# Binder design against Darcynin 1

The target was Darcynin 1, from Rhodobacterales.

Target sequence: MTQTPARPPQTTGPAPVPLTVFLLLRARPSWLALDRSAREALAGPALAEAFGARGIRLRHFDAEAFHGRVSDIAMAEVDGPLAWHCAMERLRDSPLLARDHFEVVDILPAIEDGFRLYEAAAATLPQT

Starting minibinder: SEKNVFIAKINLMLEVYSEILAVVVEPGKKGKLNPESKKWYLKILKNMEKNIKREIEEYEEAQK

Here is the predicted structure of the unmutated complex.
């Protein structure tokens, strides 16, 4: 039975578009009650399992001095929305979210310097 | 060209939109999407729909 290609090949766009995803978080009272050593002991393994062990680069930023609700921002570089989804599911299973140390305020996907990607892709389009 | 840049941007937006939609309808090997995640992805899809419409409108206006 070879009559049907399972689905058309993906011919739109390149291999996964690099996305930068900003995860905006608010620290909960249970997190604020921990000292620095306890916070590091929880966060290190949790972030490694969710991101670092899968090669997903993550940067963390303190925002509590500047924002009324968001206390922390995690910036992740992922190869497309599925990779983000899998990382986020691992994070939701971690103590950071499963034990209510943080709440998710917002998730903002973005493309770094997106116009450069558009210009590069435009060069591959047919000319008249 | 300005036309090709517009097409490339729309194509990229549609590709990302399609990948997010696939997560919503088939959320991987576990077969179940956390309700907060689903709400979040649907919000992003709605925003992308509005933004695609806006991009088309802005391109058409710039052609006048």
């Amino acid at each position: 039975m070879t009559q049907t290609p399972a689905r058309p090949p993906q011919t739109t766009g390149p291999a996964p578009v690099p996305l930068t995803v900003f995860l905006l978080l608010r620290a909960r009272p249970s997190w604020l009650a921990l000292d620095r050593s306890a916070r590091e002991a929880l966060a290190g393994p949790a972030l490694a399992e969710a991101f670092g062990a899968r090669g997903i680069r993550l940067r963390h930023f303190d925002a509590e001095a500047f924002h009324g609700r968001v206390s922390d921002i995690a910036m992740a570089e992922v190869d497309g929305p599925l990779a983000w989804h899998c990382a986020m599911e691992r994070l939701r299973d971690s103590p950071l979210l499963a034990r209510d140390h943080f709440e998710v305020v917002d998730i903002l996907p973005a493309i770094e310097d997106g116009f450069r990607l558009y210009e590069a892709a435009a060069a591959t389009l047919p000319q008249t | 060209s300005e036309k090709n840049v517009f097409i490339a941007k729309i194509n990229l937006m549609l590709e990302v939109y399609s990948e997010i939609l696939a997560v919503v309808v088939e959320p991987g090997k576990k077969g179940k999407l956390n309700p907060e995640s689903k709400k979040w992805y649907l919000k992003i899809l709605k925003n992308m729909e509005k933004n695609i419409k806006r991009e088309i409108e802005e391109y058409e206006e710039a052609q006048k």

All structures and binding outcomes here are predictions from a modelled interface, not measurements.

## Design 1: L12I/V16L/V23L/W40H

In the starting binder, the first reference, Leu12 touched target Val17, Ile111 and Tyr118, while Val16 grazed target Pro81. Val23 met target Pro81, Leu82 and His85, and Trp40 lay along target Val105 to Ile107. In the modelled complex, this variant bound far less favorably than the reference. No reliable pose emerged, and no single edit could be blamed.

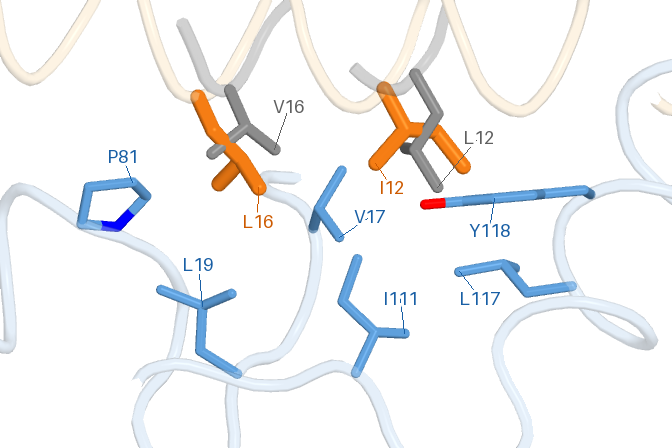
L12I/V16L near target Val17, Pro81 and Tyr118, with old side chains gray, new ones orange and target residues blue. Throughout, dashed lines are the polar contacts of just the one model drawn; a bond that most other predictions lack is treated as absent in the text.

## Design 2: A8M

Binder Ala8, in helix 1, sat against target Tyr118, Ala121 and Ala122. With A8M in the sequence, predicted affinity was far lower. The binder could not be placed confidently, probably because methionine needed more room than this close helix contact allowed.

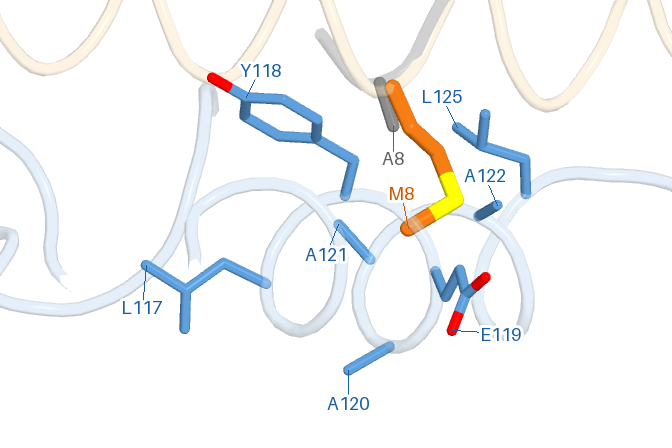
A8M overlaid on the reference pose, beside target Tyr118, Ala121 and Ala122.

## Design 3: P27M

Binder Pro27, in helix 1, made a backbone hydrogen bond to target His85. P27M was predicted to improve binding greatly, and this design became the reference.

Met27 rested against target His85. Binder Lys32 gained a backbone hydrogen bond to that histidine, and Asn34 bonded to target Glu89. Trp40 shifted from target Val105 and Asp106 toward Pro109, while Ser37 lost its bond to target Arg92. Replacing rigid proline may have both added packing surface and let the following loop settle.

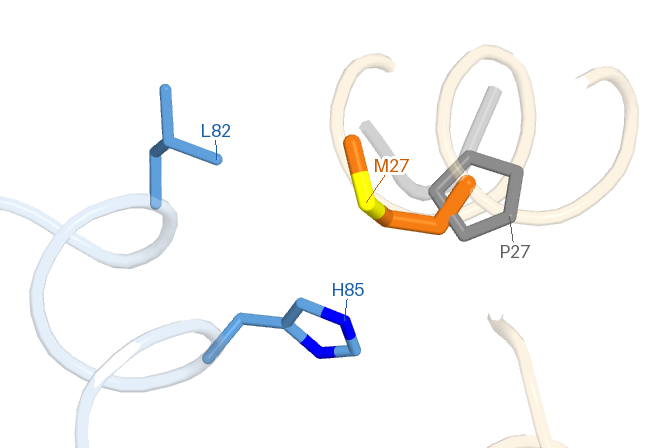
P27M beside target Leu82 and His85.

## Design 4: A8F/K9I/E15M/W40T

Binder Ala8 and Lys9 touched target Tyr118, Glu15 met target Val17, and Trp40 contacted target Ile107 and Pro109. The predicted effect on binding was a large reduction. No dependable pose remained. Crowding at position 8 and loss of the broad tryptophan ring were both plausible causes.

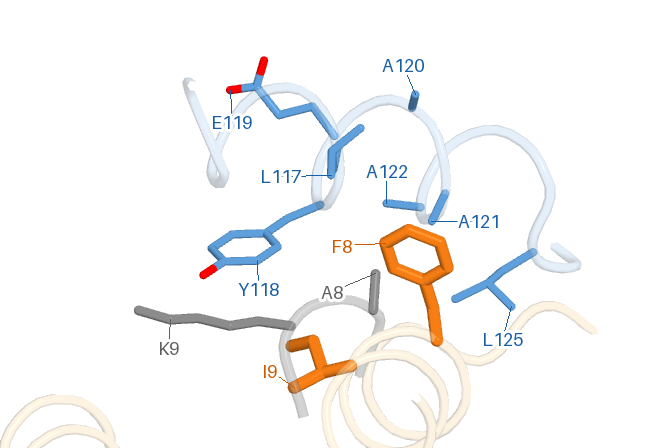
A8F/K9I overlaid near target Tyr118, Ala121 and Ala122.

## Design 5: Y41H

Binder Tyr41, in helix 2, leaned on target His85 and hydrogen-bonded to it. The Y41H variant was predicted to bind more favorably and became the reference.

His41 kept the hydrogen bond. Met27 now reached target Leu82, and Asn34 and Ser37 engaged target Arg92, although Glu36 lost its salt bridge there and Asn34 lost a bond to target Glu89. The smaller ring perhaps allowed closer seating while preserving the polar contact.

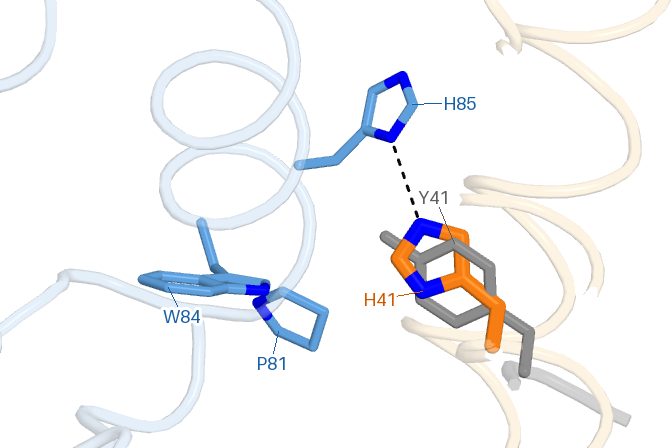
Y41H beside target Pro81, Trp84 and His85.

## Design 6: E36F

Binder Glu36, in helix 2, now only brushed target Arg92. With E36F in place, predicted affinity was essentially unchanged, so the reference stayed. Phe36 nestled among target Met88, Arg92, Leu97 and Val104, but binder Asn34 and Ser37 let go of that arginine. The gains and losses may have cancelled.

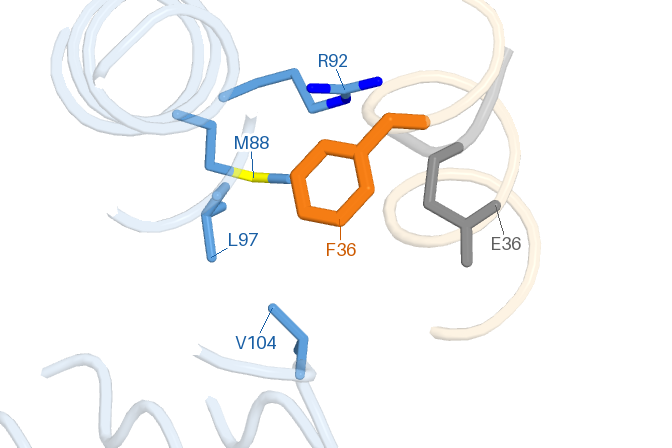
E36F among target Met88, Arg92, Leu97 and Val104.

## Design 7: V5F/A8V/L33I/E36Y

Binder Ala8 sat against target Tyr118 and Ala122, which Val5 grazed. Leu33 skimmed target His85 and Glu89, and Glu36 skimmed target Arg92. These edits were predicted to compromise binding severely. The pose was uncertain, though even valine might have crowded position 8.

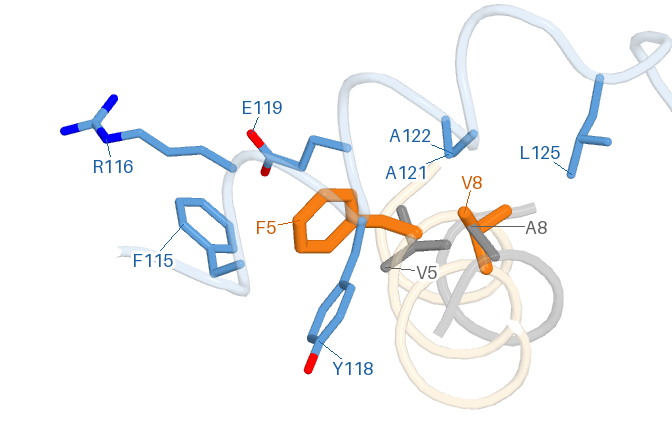
V5F/A8V overlaid near target Tyr118 and Ala122.

## Design 8: N4W/A8V/K32S/S37Q

Binder Asn4 and Ala8 both touched target Ala122. Lys32 bonded to target His85, and Ser37 to target Glu89 and Arg92. The computed effect was a steep reduction in binding. No trustworthy pose showed whether added bulk or disturbed hydrogen bonds mattered more.

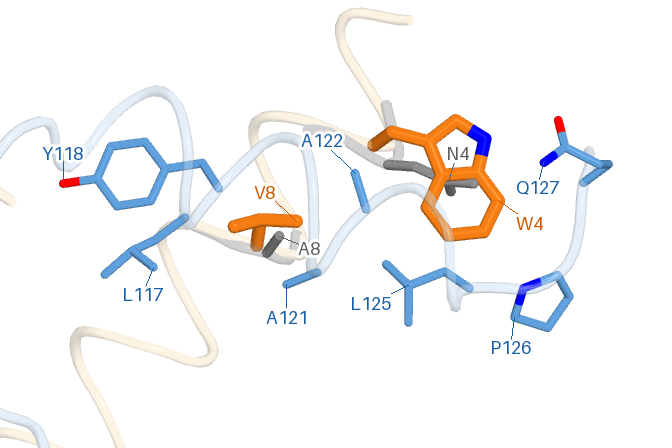
N4W/A8V overlaid near target Ala122, Leu125 and Pro126.

## Design 9: M27A

Binder Met27 lay against target Leu82 and His85. In the modelled complex, M27A bound far less favorably than the reference. Ala27 scarcely reached the histidine, and binder Lys32 lost its backbone bond there. Since alanine also lacks proline's rigidity, methionine's benefit probably depended on its long side chain.

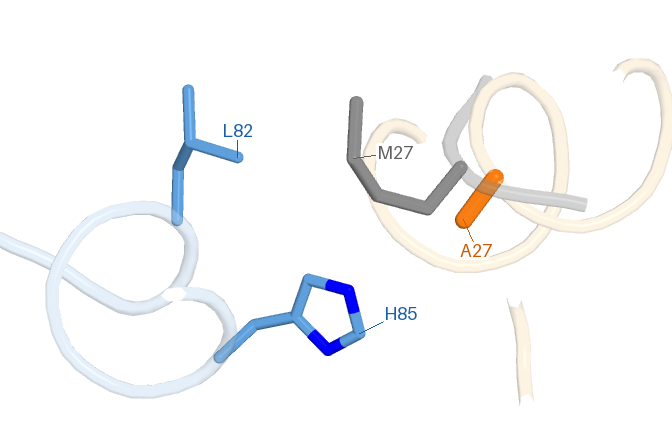
M27A beside target Leu82 and His85.

## Design 10: V5I/I7N/I20K/I44M

Binder Val5 grazed target Tyr118 and Ala122, while Ile7, Ile20 and Ile44 touched target Leu125, Pro81 and Pro109, respectively. Once these edits were in, expected affinity was much lower. The model found no convincing placement, possibly because two nonpolar contact residues had become polar or charged.

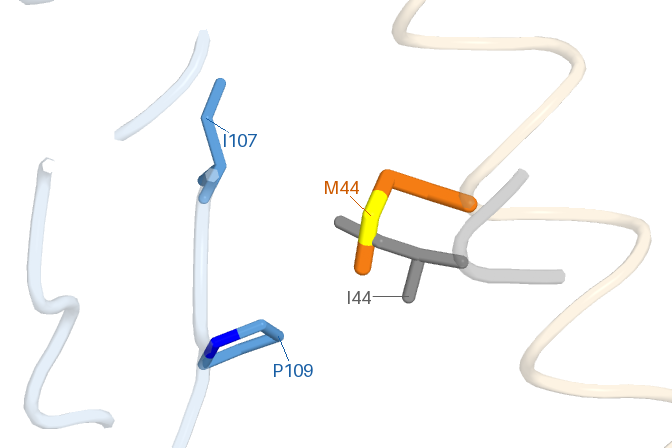
I44M overlaid near target Ile107 and Pro109.

## Design 11: N4I/K9V/M27N/E36D

Binder Asn4 bonded to the backbone of target Pro126, Lys9 touched target Tyr118, Met27 covered target Leu82 and His85, and Glu36 brushed target Arg92. With these edits, binding was expected to be badly compromised. Losing methionine was a reasonable suspect, given M27A, but no reliable pose supported an explanation.

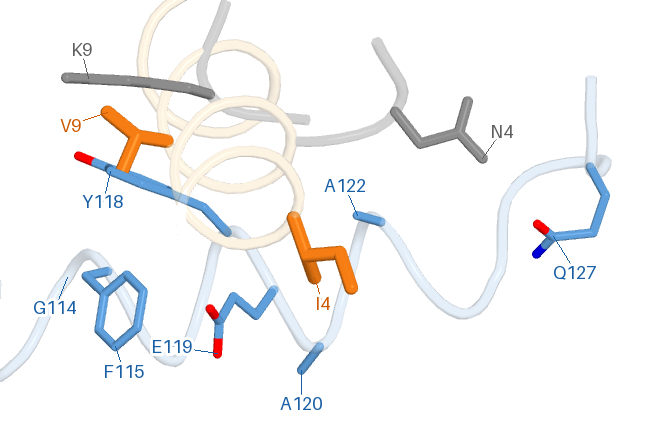
N4I/K9V overlaid near target Tyr118 and Ala122.

## Design 12: N34S

In the binder's loop, Asn34 touched target Arg92 and bonded through its backbone to target Glu89. The predicted effect of N34S was roughly neutral, and the reference stayed. Ser34 kept the backbone bond and added a side-chain bond to the same glutamate but left the arginine, apparently an even trade.

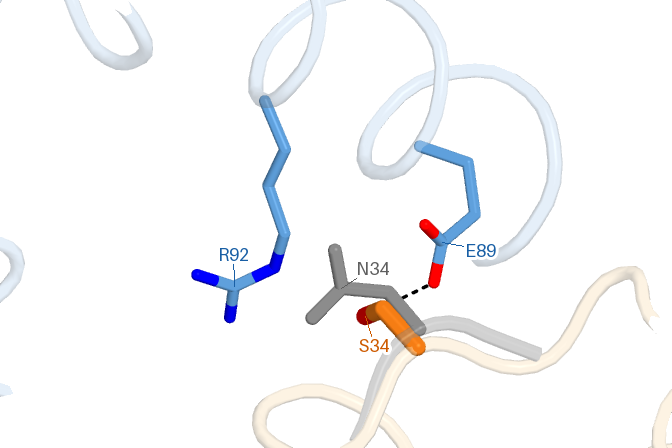
N34S beside target Glu89 and Arg92.

## Design 13: V5L/E15T/N34S/H41N

Binder Val5 grazed target Tyr118, Glu15 touched target Val17, and Asn34 and His41 bonded to target Glu89 and His85, respectively. This variant was computed to bind much less favorably, with no well-defined pose. N34S alone had been tolerated, which pointed toward the other edits or their combination.

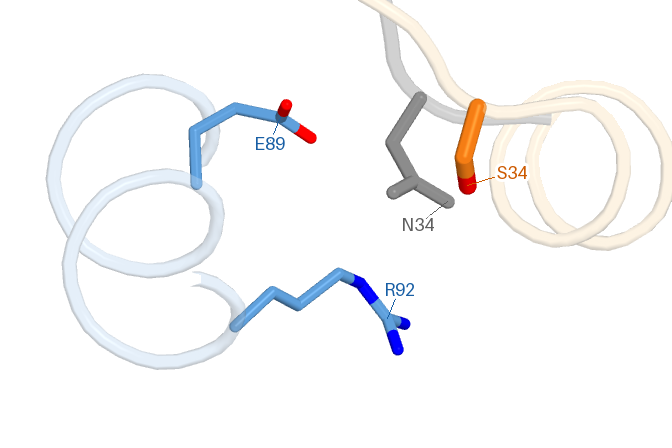
N34S overlaid near target Glu89 and Arg92.

## Design 14: K32V

Binder Lys32, in the loop, bonded to target His85 through its backbone. With K32V, predicted affinity was lower. Val32 only skimmed target His85 and Glu89, Ser37 lost both its bonds to the target, and Asn34 left target Arg92. Beta-branched valine may have reshaped the loop, since even a backbone contact can depend on the side chain.

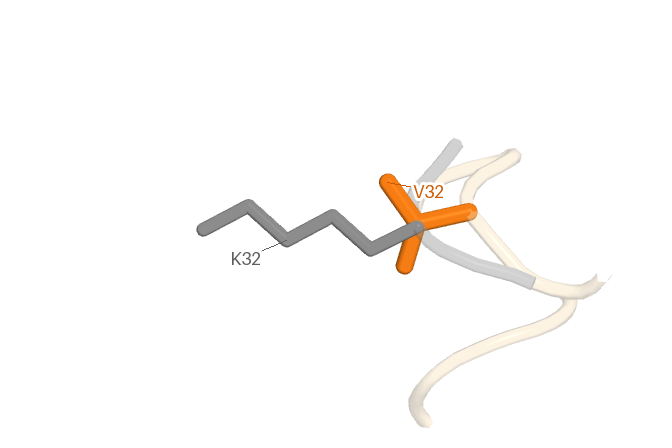
K32V, with no target residue close enough to draw.

## Design 15: E15W/V23H/K32Q/H41V

Binder Glu15 touched target Val17, while Val23, Lys32 and His41 converged on target His85. These edits were expected to weaken binding greatly. The pose was unresolved, but changing three partners of one histidine plausibly disrupted that patch.

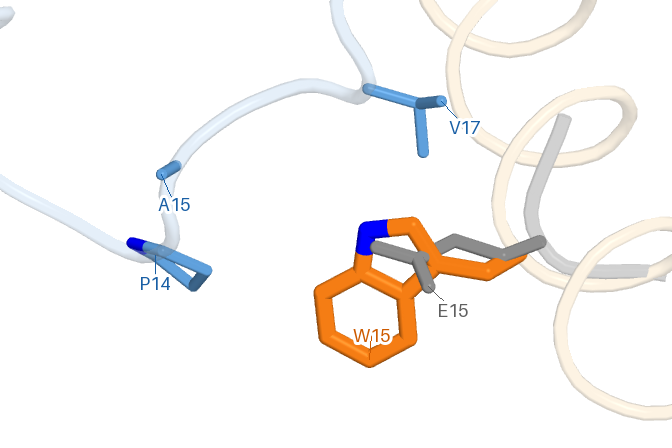
E15W overlaid near target Pro14, Ala15 and Val17.

## Design 16: S18D/E19Q/N34S/E36F

Binder Ser18 had no lasting target contact, whereas Glu19 touched target Pro16 and Pro81 and bonded to the backbone of target Val17. Asn34 met target Glu89 and Arg92, and Glu36 brushed the latter. The predicted effect on binding was an improvement, and all four edits entered the reference.

Gln19 bonded to the backbones of target Ala15 and Val17, Ser34 bonded to target Glu89 while still touching Arg92, and Phe36 covered target Met88, Arg92, Leu97 and Val104. Asp18 made no steady contact. Glutamine can donate hydrogen bonds to backbone carbonyls, which charged glutamate cannot, so it may have helped. N34S and E36F had each been neutral alone, however, and the gain could not be assigned to one edit.

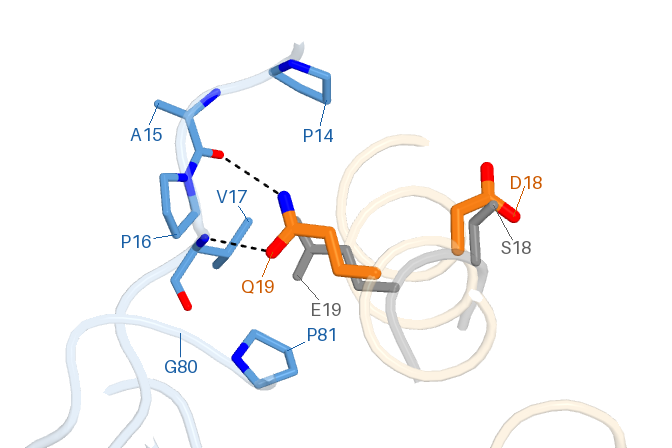
S18D/E19Q near target Ala15, Pro16, Val17 and Pro81.

## Design 17: V16I

Binder Val16, in helix 1, touched target Val17. In the modelled complex, V16I bound about as favorably as the reference and was not kept. Ile16 also reached target Ile111, but binder Gln19 slipped off target Pro16, perhaps offsetting the extra packing.

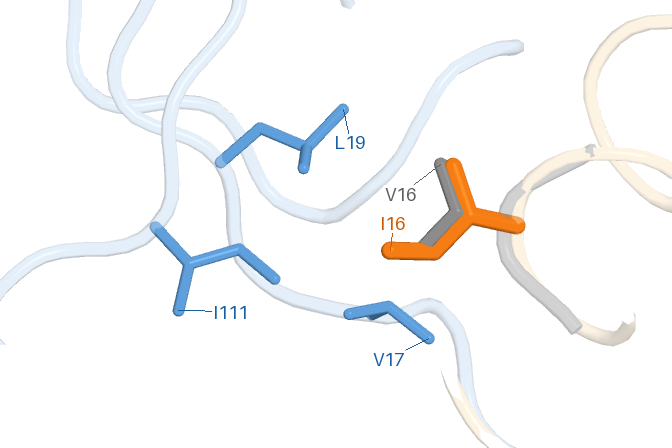
V16I beside target Val17, Leu19 and Ile111.

## Design 18: V5W/K32R/S34H/K43G

Binder Val5 touched target Ala122, Lys32 and Ser34 bonded to target His85 and Glu89, respectively, and Lys43 formed a salt bridge with target Asp106. With these edits, computed affinity was lower.

Trp5 met target Tyr118 and Glu119, and Arg32 and His34 kept the loop's backbone bonds. The salt bridge and serine's side-chain bond disappeared, however, and Phe36 left target Met88, Leu97 and Val104. These losses probably outweighed the new contacts, including some made by binder Trp40.

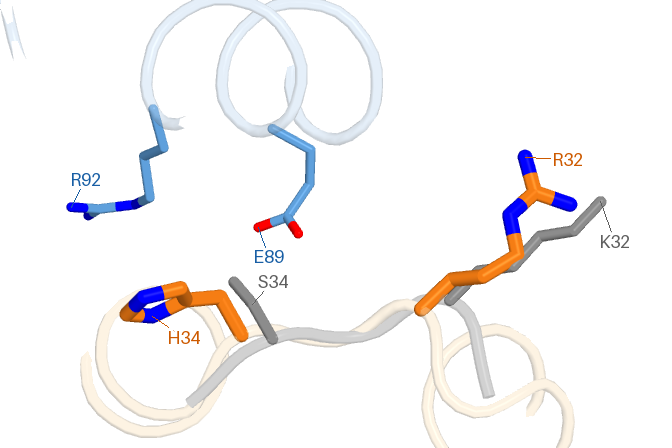
K32R/S34H near target Glu89 and Arg92.

## Design 19: K3Y/K9R/E15L/Q19K

Binder Lys3 grazed target Thr128, Lys9 touched target Tyr118, Glu15 met target Pro14, and Gln19 bonded to target Ala15 and Val17. Binding was predicted to be severely compromised by these edits. Arg9 kept its contact, but Tyr3 and Leu15 had no steady partners, Lys19 retained only target Pro81, and Ile7 left target Leu125. Releasing the target's N-terminal loop likely contributed.

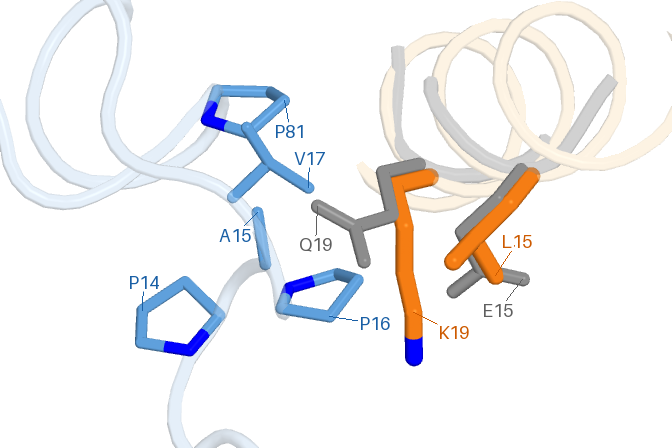
E15L/Q19K near target Pro14 to Val17 and Pro81.

## What this target wants from a binder

Design 16 was the best overall, carrying S18D/E19Q/P27M/N34S/E36F/Y41H, and was predicted to bind far better than the start.

Final sequence: SEKNVFIAKINLMLEVYDQILAVVVEMGKKGKLSPFSKKWHLKILKNMEKNIKREIEEYEEAQK

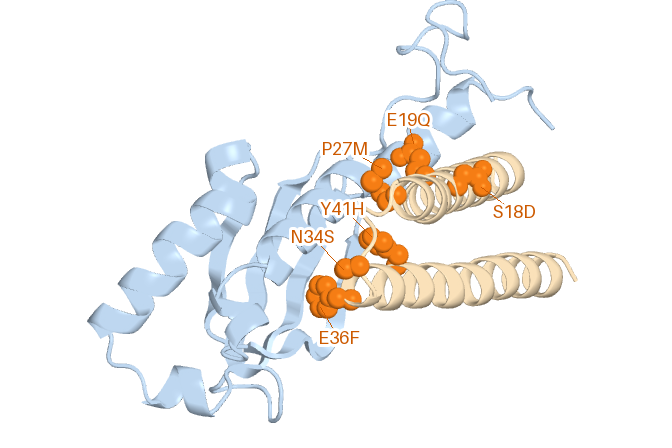
The final complex, with the target pale blue, the binder pale orange and side chains differing from the start as orange spheres.

The predictions most clearly favored a close fit around target Leu82 and His85: a long nonpolar methionine at binder position 27 and a compact, hydrogen-bonding histidine at 41. They also favored keeping position 8 small against target Tyr118, Ala121 and Ala122, and keeping lysine over valine in the loop at 32.

Combined edits gave less direct support for binder glutamine at 19 against the target backbone, lysine at 43 opposite target Asp106, tryptophan at 40 along the target strand, and nonpolar residues at 7, 12, 20, 23 and 44. Binder positions 16, 34 and 36 tolerated alternatives, although added contacts alone brought no predicted gain. The predictions argued against bulk at 8, a short side chain at 27 and, more tentatively, beta-branching at 32 or lysine at 19.